Side-chain swaps in a minibinder against a PBP domain-containing protein

The site on this PBP domain-containing protein posed a problem of mixed chemistry. Aromatic and aliphatic side chains on a short helix and nearby loops lay among two lysines and a glutamate, so a binder had to cover greasy surface while leaving those charges either water or a partner.

Target sequence: MLNVQTRLAIAIAAVWIAGNATVPAALSQTSDIAVVVNEKNPVKNLSSQEVRNIFAGDRRSWPGGLPIKLFVRAPDAHERAVLLKLLGMSESDYKNYWTAKIFRGEVQSEPIALFSNGMQKEAIKAYPGAVALVNMQDVKPGMKMVKVEGHLPGEEGYPFN

Starting binder: SEEEEYKKDLKEAMKLLKEIFKKYPDPDSIEFIVEIFKKIIKAGLNKKETVKKMKKILKSFLD

Predicted complex (target, then binder):
Amino acid sequence: MLNVQTRLAIAIAAVWIAGNATVPAALSQTSDIAVVVNEKNPVKNLSSQEVRNIFAGDRRSWPGGLPIKLFVRAPDAHERAVLLKLLGMSESDYKNYWTAKIFRGEVQSEPIALFSNGMQKEAIKAYPGAVALVNMQDVKPGMKMVKVEGHLPGEEGYPFN
Amino acid sequence: SEEEEYKKDLKEAMKLLKEIFKKYPDPDSIEFIVEIFKKIIKAGLNKKETVKKMKKILKSFLD
Repeated sequence: MLNVQTRLAIAIAAVWIAGNATVPAALSQTSDIAVVVNEKNPVKNLSSQEVRNIFAGDRRSWPGGLPIKLFVRAPDAHERAVLLKLLGMSESDYKNYWTAKIFRGEVQSEPIALFSNGMQKEAIKAYPGAVALVNMQDVKPGMKMVKVEGHLPGEEGYPFN
Repeated sequence: SEEEEYKKDLKEAMKLLKEIFKKYPDPDSIEFIVEIFKKIIKAGLNKKETVKKMKKILKSFLD
């Protein structure tokens, strides 16, 4: 069991490192930000408004009742800038927004802020209800990309960059 | 041997943990790391497998 996940991770990493010759380097280096969930989460597509509602803490569970667990990047990451853009907030607006939600008793704490892509990967793997924003070039085995408005990152019409 | 491999993995895991706390000293990162380790411990693996998994995950945190 442990060896199967390790072998799968190595195999997927080898495919990424070998650089699938049919995948242009330009697509892998776009600034598009993926919405990623746990592998066992069956969600396939979200609207932009659903993504906003999730990261605003206004949608608290997946279909079927699985609680959503938000992970966000710490300030200064590109993924953080995209989060703030989709919420329409400055960093201070973001802090005030979550402070107010906590004061009203709507949530217990703001989303956990993580400082590395590796921490984001481990969070997504460890929590069945996890959701995060991850630069598409940093998506690793164990993260499932979700379509947004019917598009994956790198496709024309993808909204988050 | 397995015991020598375990001691090597433990030493490396401790080195990585020190590096991570130096790089990410903030309370949220510390709390997250603790929660991940609690999940590994609750998995019921033996000590050798536990340390090996901790080492791998600690390396991942530095990515």

Nothing was measured in a lab, and every structure and outcome here was computed. The binder had three helices and 63 residues, so numbers above 63 always belong to the target. Each design was built on the best so far, the incumbent, and compared with it.

The first design was K53Y/S60R, in helix 3. K53 had no lasting contact, while S60 hydrogen-bonded to the target's K121 and E122. The change seemed to hurt predicted binding badly. No reliable complex emerged. Arginine may have been too long and too positive beside K121, though its effect could not be separated from that of K53Y.

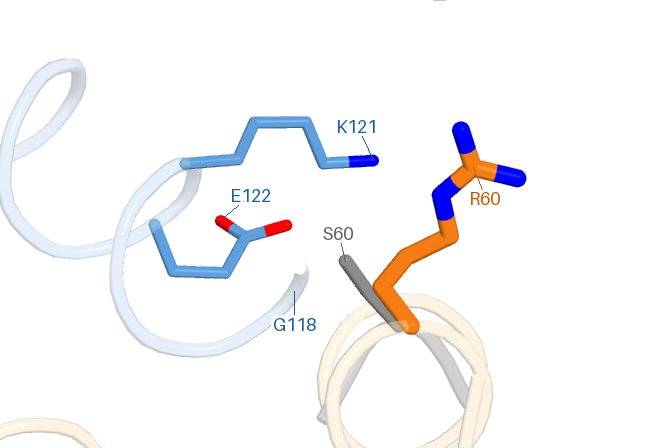
S60R laid onto the earlier pose, with the old side chain gray, the new one orange and target G118, K121 and E122 blue. Here and below, any dashes link polar atoms that lie close in one sampled model; some don't hold up in repeat predictions, and the text doesn't count them.

F32L/I36D altered helix 2, where F32 nestled against the target's F71, L114, M119 and A123, and I36 grazed E122, A126 and Y127. Compared with the incumbent, it produced far looser predicted binding. The binder could not be placed with confidence. Lost aromatic packing and a new acid near E122 were both plausible causes.

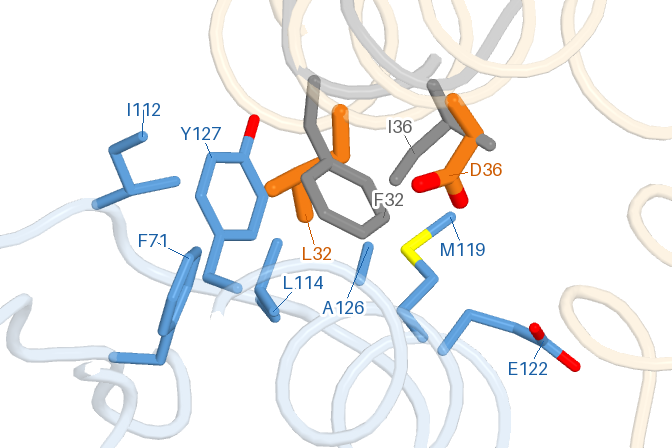
F32L/I36D overlaid on the earlier pose, near target F71, L114, M119 and E122.

E49L/D63G replaced a helix 3 glutamate with no regular partner and the terminal aspartate, which brushed the target's S116, N117 and G118. With these swaps introduced, predicted affinity fell. The contacts at both positions stayed much the same and did not explain the loss.

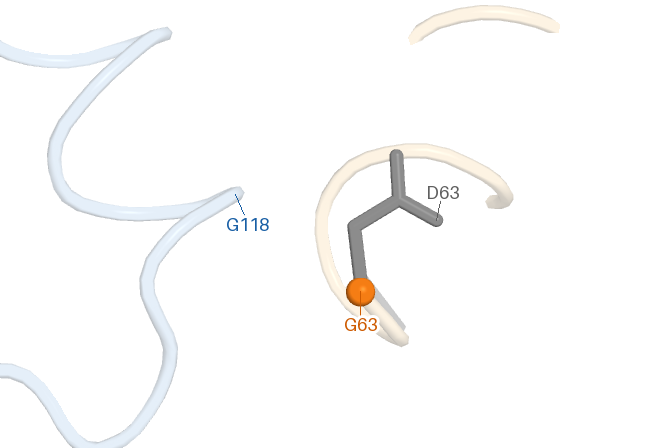
D63G beside target G118.

F32V/E49F changed the ring lying on the target's hydrophobic patch, along with the noncontacting E49. Our model estimated that the pair greatly diminished binding. It gave no trustworthy arrangement of the chains. Valine was probably too small to cover the patch, although F32 had again changed in company.

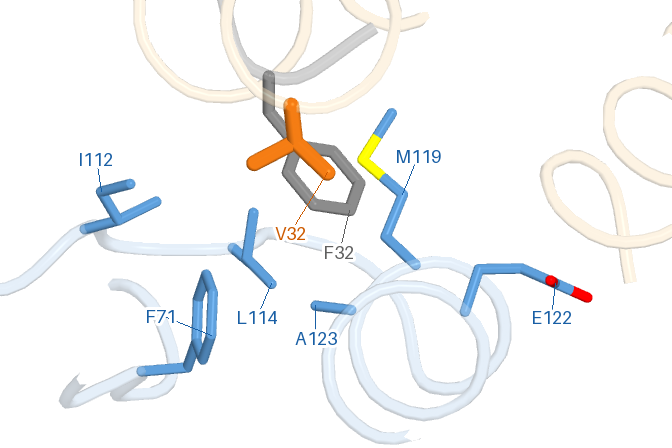
F32V among target F71, L114, M119 and A123.

In K39Y/K53R, the first lysine had rested on the target's A126 and Y127 from helix 2, and the second had no settled contact. The change seemed to do severe harm in the prediction. The binder's placement became uncertain, leaving no contacts to explain why, though a rigid ring might have fitted poorly at 39.

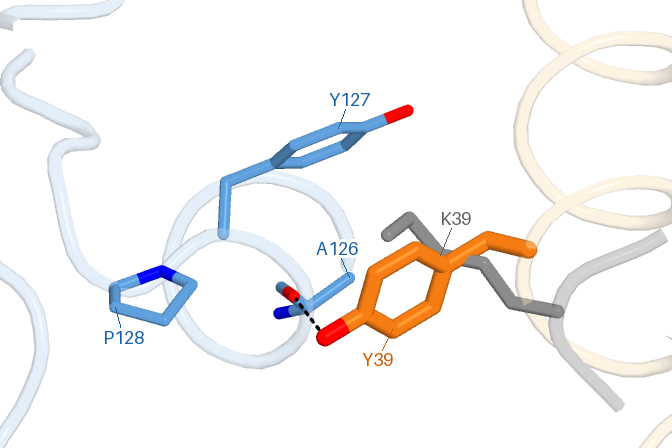
K39Y near target A126, Y127 and P128.

D26Y/D28E swapped a loop aspartate lying against the target's F115 and an unengaged one at the start of helix 2. Against the incumbent, it gave about equivalent predicted binding. Both new side chains leaned on F115, suggesting that extra contact there was not enough in itself. Neither was kept.

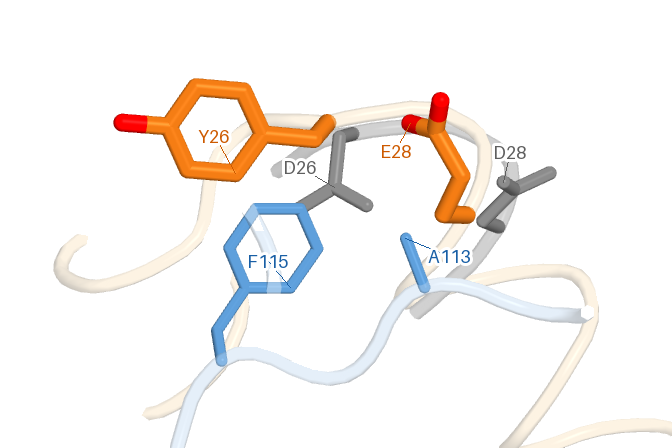
D26Y/D28E with target A113 and F115.

I33R changed a helix 2 residue that only skimmed the target's M119. With arginine introduced, computed affinity fell sharply. No dependable binding geometry remained. Since I33 had touched so little, it may have been supporting the binder's own packing, or the charge may have been unwelcome near M119.

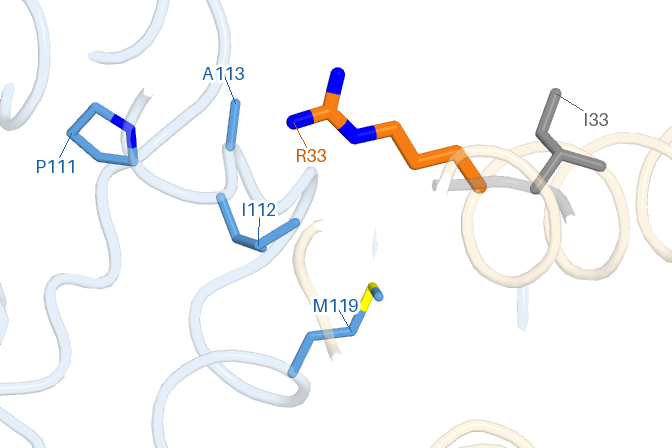
I33R with target I112, A113 and M119.

K39I/S60A replaced the lysine on the target's A126 and Y127 and the serine bonded to K121 and E122. The model estimated that this weakened binding greatly. It could not settle on a complex. Losing the serine hydroxyl was one possible cause, and a poor fit of β-branched isoleucine another.

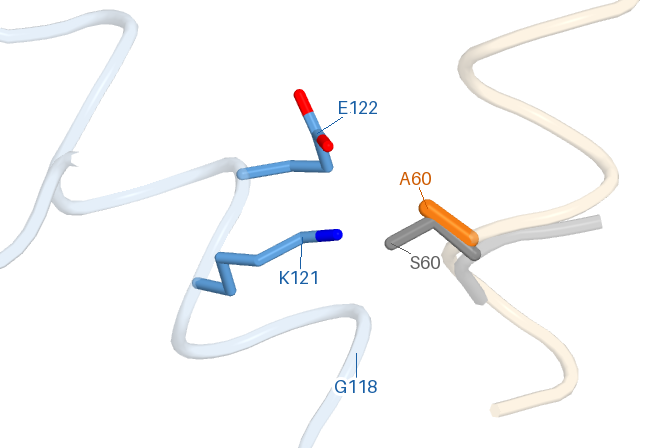
S60A near target G118, K121 and E122.

S60N/F61R changed that serine and its helix 3 neighbour, whose ring lay on the target's M119 and E122 and whose backbone bonded to S116. The change seemed very damaging to modelled binding. No convincing docked structure resulted. Arginine likely suited M119 poorly, and asparagine may not have reproduced serine's bonds.

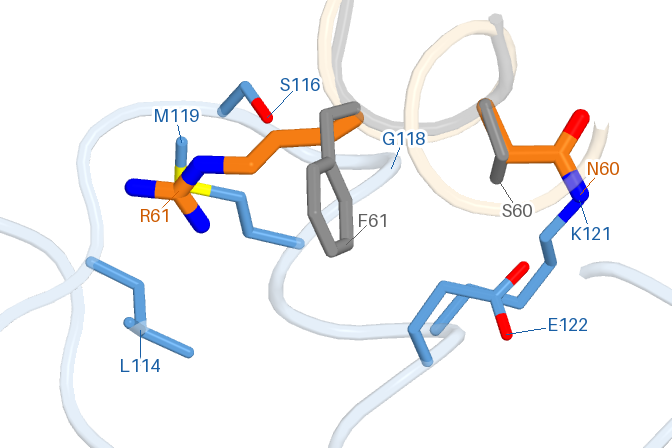
S60N/F61R superposed on the earlier pose, with target S116, M119, K121 and E122.

D26P/F61M altered the loop residue on the target's F115 and the ring on M119 and E122. Compared with the incumbent, it produced similar predicted binding and was not kept. P26 let go of F115, but the binder's D28 and S29 moved against it, and Y24 reached S116. M61 retained the M119 contact and the backbone bond, so methionine appeared a workable substitute.

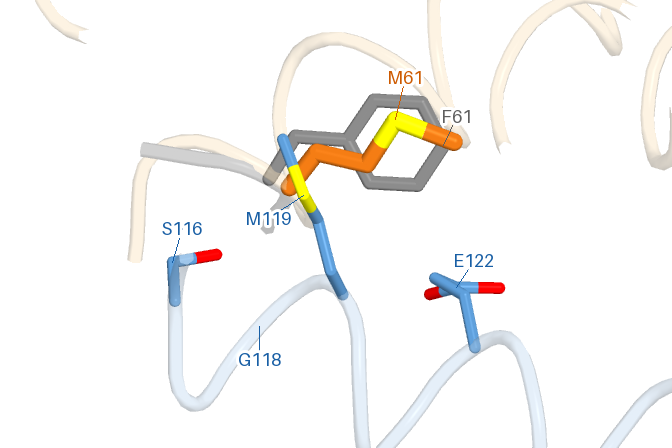
F61M among target S116, M119 and E122.

F61M/D63E combined the same replacement of the ring with a longer acid at the terminus, where D63 had lightly touched the target's S116 to G118. With both introduced, predicted affinity rose, and this design became the incumbent. M61 preserved the ring's contacts, while E63 formed a salt bridge with the target's K121. Glutamate's extra reach was the likeliest explanation, though D63E was never tested alone.

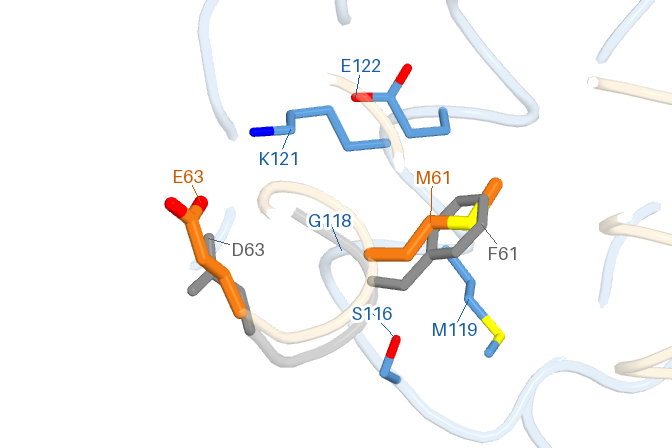
F61M/D63E with target S116, M119, K121 and E122.

I20L/I57M changed a helix 1 residue at the fringe of the target's M119 and a helix 3 residue resting on E122. Our model estimated that the pair diminished binding. Both contacts persisted and offered no explanation; the binder's internal packing may have suffered.

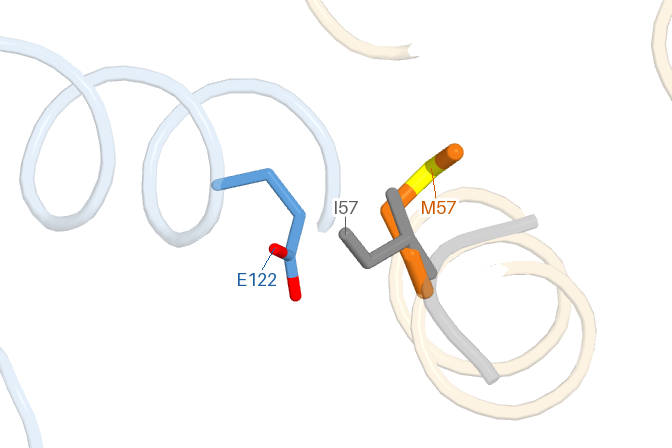
I57M beside target E122.

I36V trimmed one carbon from the side chain grazing the target's E122, A126 and Y127. The swap seemed to hurt predicted binding. Valine no longer held any contact with the target, suggesting that isoleucine's light touch had filled useful space.

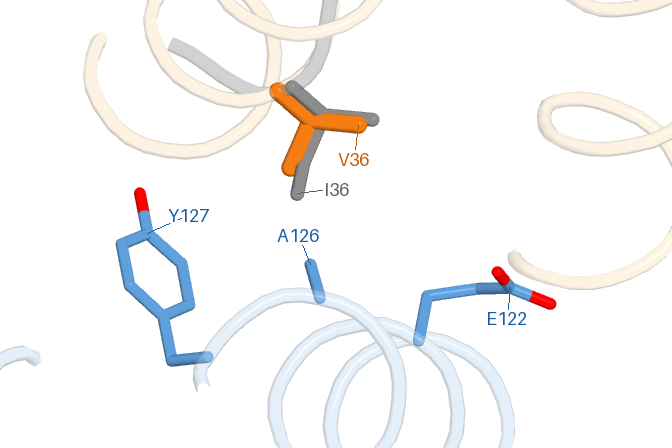
I36V near target E122, A126 and Y127.

S29T added a methyl group early in helix 2, where serine had brushed the target's F115 and M119. Against the incumbent, it produced tighter predicted binding and was carried forward. T29 touched those residues just as lightly, but the binder's D28 now lay against I112. Threonine may have helped indirectly by adjusting how this end of the helix sat.

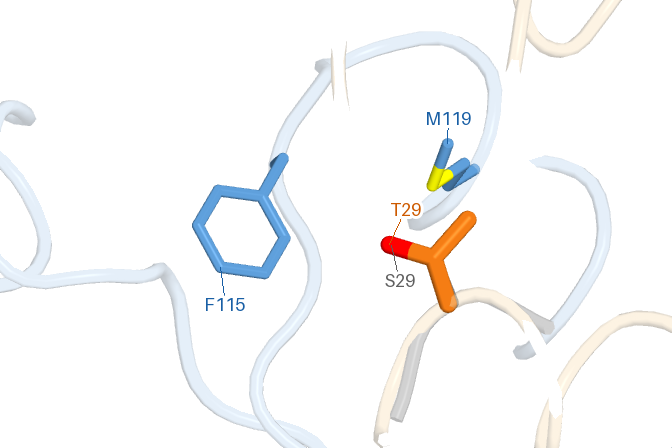
S29T with target F115 and M119.

D28S/K39L removed two charges from helix 2. D28 had touched the target's I112 and bonded to the backbone of A113, while K39 lay on A126 and Y127. With the pair introduced, computed affinity rose, giving a new incumbent. S28 kept the bond and settled against A113, and L39 kept lysine's partners. The binder's E35 gained contact with I112 and a backbone hydrogen bond to Y127. A compact hydroxyl and a nonpolar leucine probably cost less to bury than charges, but their shares could not be separated.

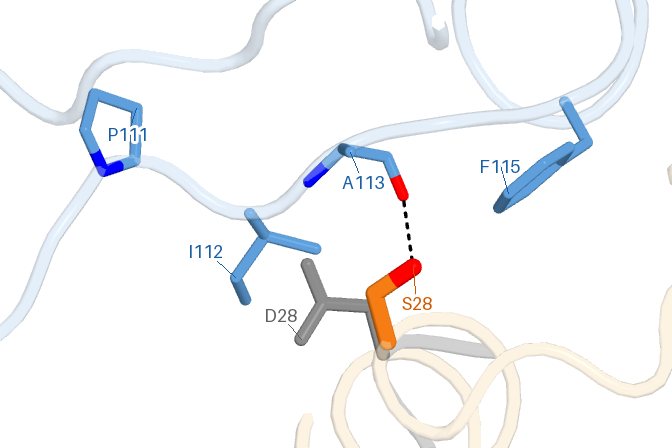
D28S near target I112, A113 and F115.

S28E put a long acid in place of the serine bonded to the target's A113 backbone. The model estimated that it reduced binding. E28 only grazed A113 and F115, the binder's E31 and E35 came away from I112, and E35 lost a salt bridge to the target's K69. Glutamate was probably too long for this close approach and displaced the helix.

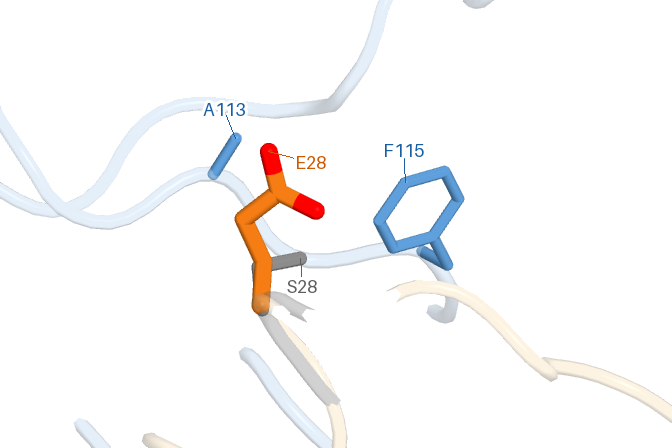
S28E with target A113 and F115, the old binder laid onto the new pose.

I36K placed a positive charge where isoleucine had skimmed the target's E122, A126 and Y127. The swap seemed to hurt predicted binding severely. K36 did form a salt bridge with E122, bond to its backbone and touch A126, but E35 lost its backbone bond to Y127 and L39 left A126. The new ion pair apparently could not repay the cost of desolvating lysine and disturbing its neighbours.

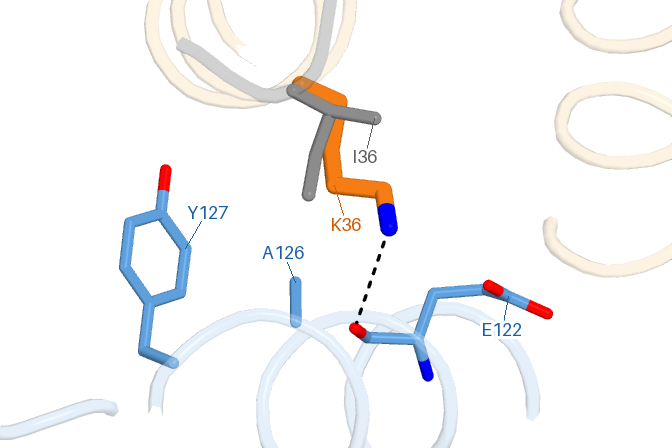
I36K among target E122, A126 and Y127.

E35Q/I57A neutralized the helix 2 glutamate engaging the target's K69, I112 and Y127, and shortened the isoleucine on E122. Compared with the incumbent, it gave roughly equivalent predicted binding and was not adopted. Q35 retained only a hydrogen bond to Y127, A57 scarcely reached E122, and S28 no longer pressed against A113. The contacts did not explain why these losses cost so little.

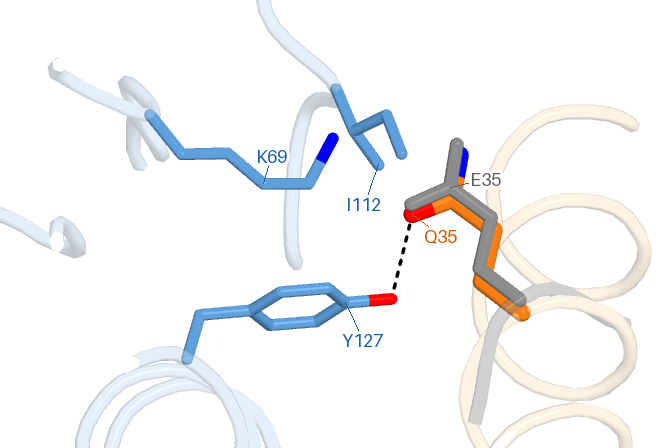
E35Q with target K69, I112 and Y127.

The best design overall carried D28S/S29T/K39L/F61M/D63E. Its interface was modelled with confidence, and its predicted binding was far better than that of the start.

Final binder: SEEEEYKKDLKEAMKLLKEIFKKYPDPSTIEFIVEIFKLIIKAGLNKKETVKKMKKILKSMLE

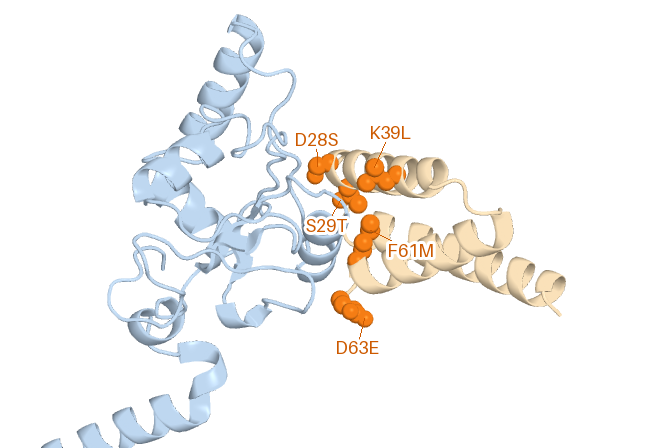
The final complex, with the target pale blue, the binder pale orange and side chains that differ from the start as orange spheres.

For this target, the predictions favored a hydrophobic centre on helix 2: phenylalanine at binder position 32 over the target's F71, L114, M119 and A123, with isoleucines at 33 and 36. Leucine at 39 suited A126 and Y127, and either methionine or phenylalanine at 61 covered M119. Around that centre they favored serine at 28 for the A113 backbone, threonine at 29, serine at 60 for K121 and E122, and a glutamate at 63 long enough to reach K121. Several of these preferences rested on paired swaps, as did the apparent tolerance at 26 and 35.

The predictions argued against arginine at 33, a charged or shorter residue at 36, and glutamate in place of serine at 28. Every design that shrank F32 or replaced S60 fared far worse, as did those with tyrosine or isoleucine at 39 or arginine at 61, though each carried another swap. A new salt bridge accompanied a gain at the binder's terminus, but was a poor trade for nonpolar packing near the centre.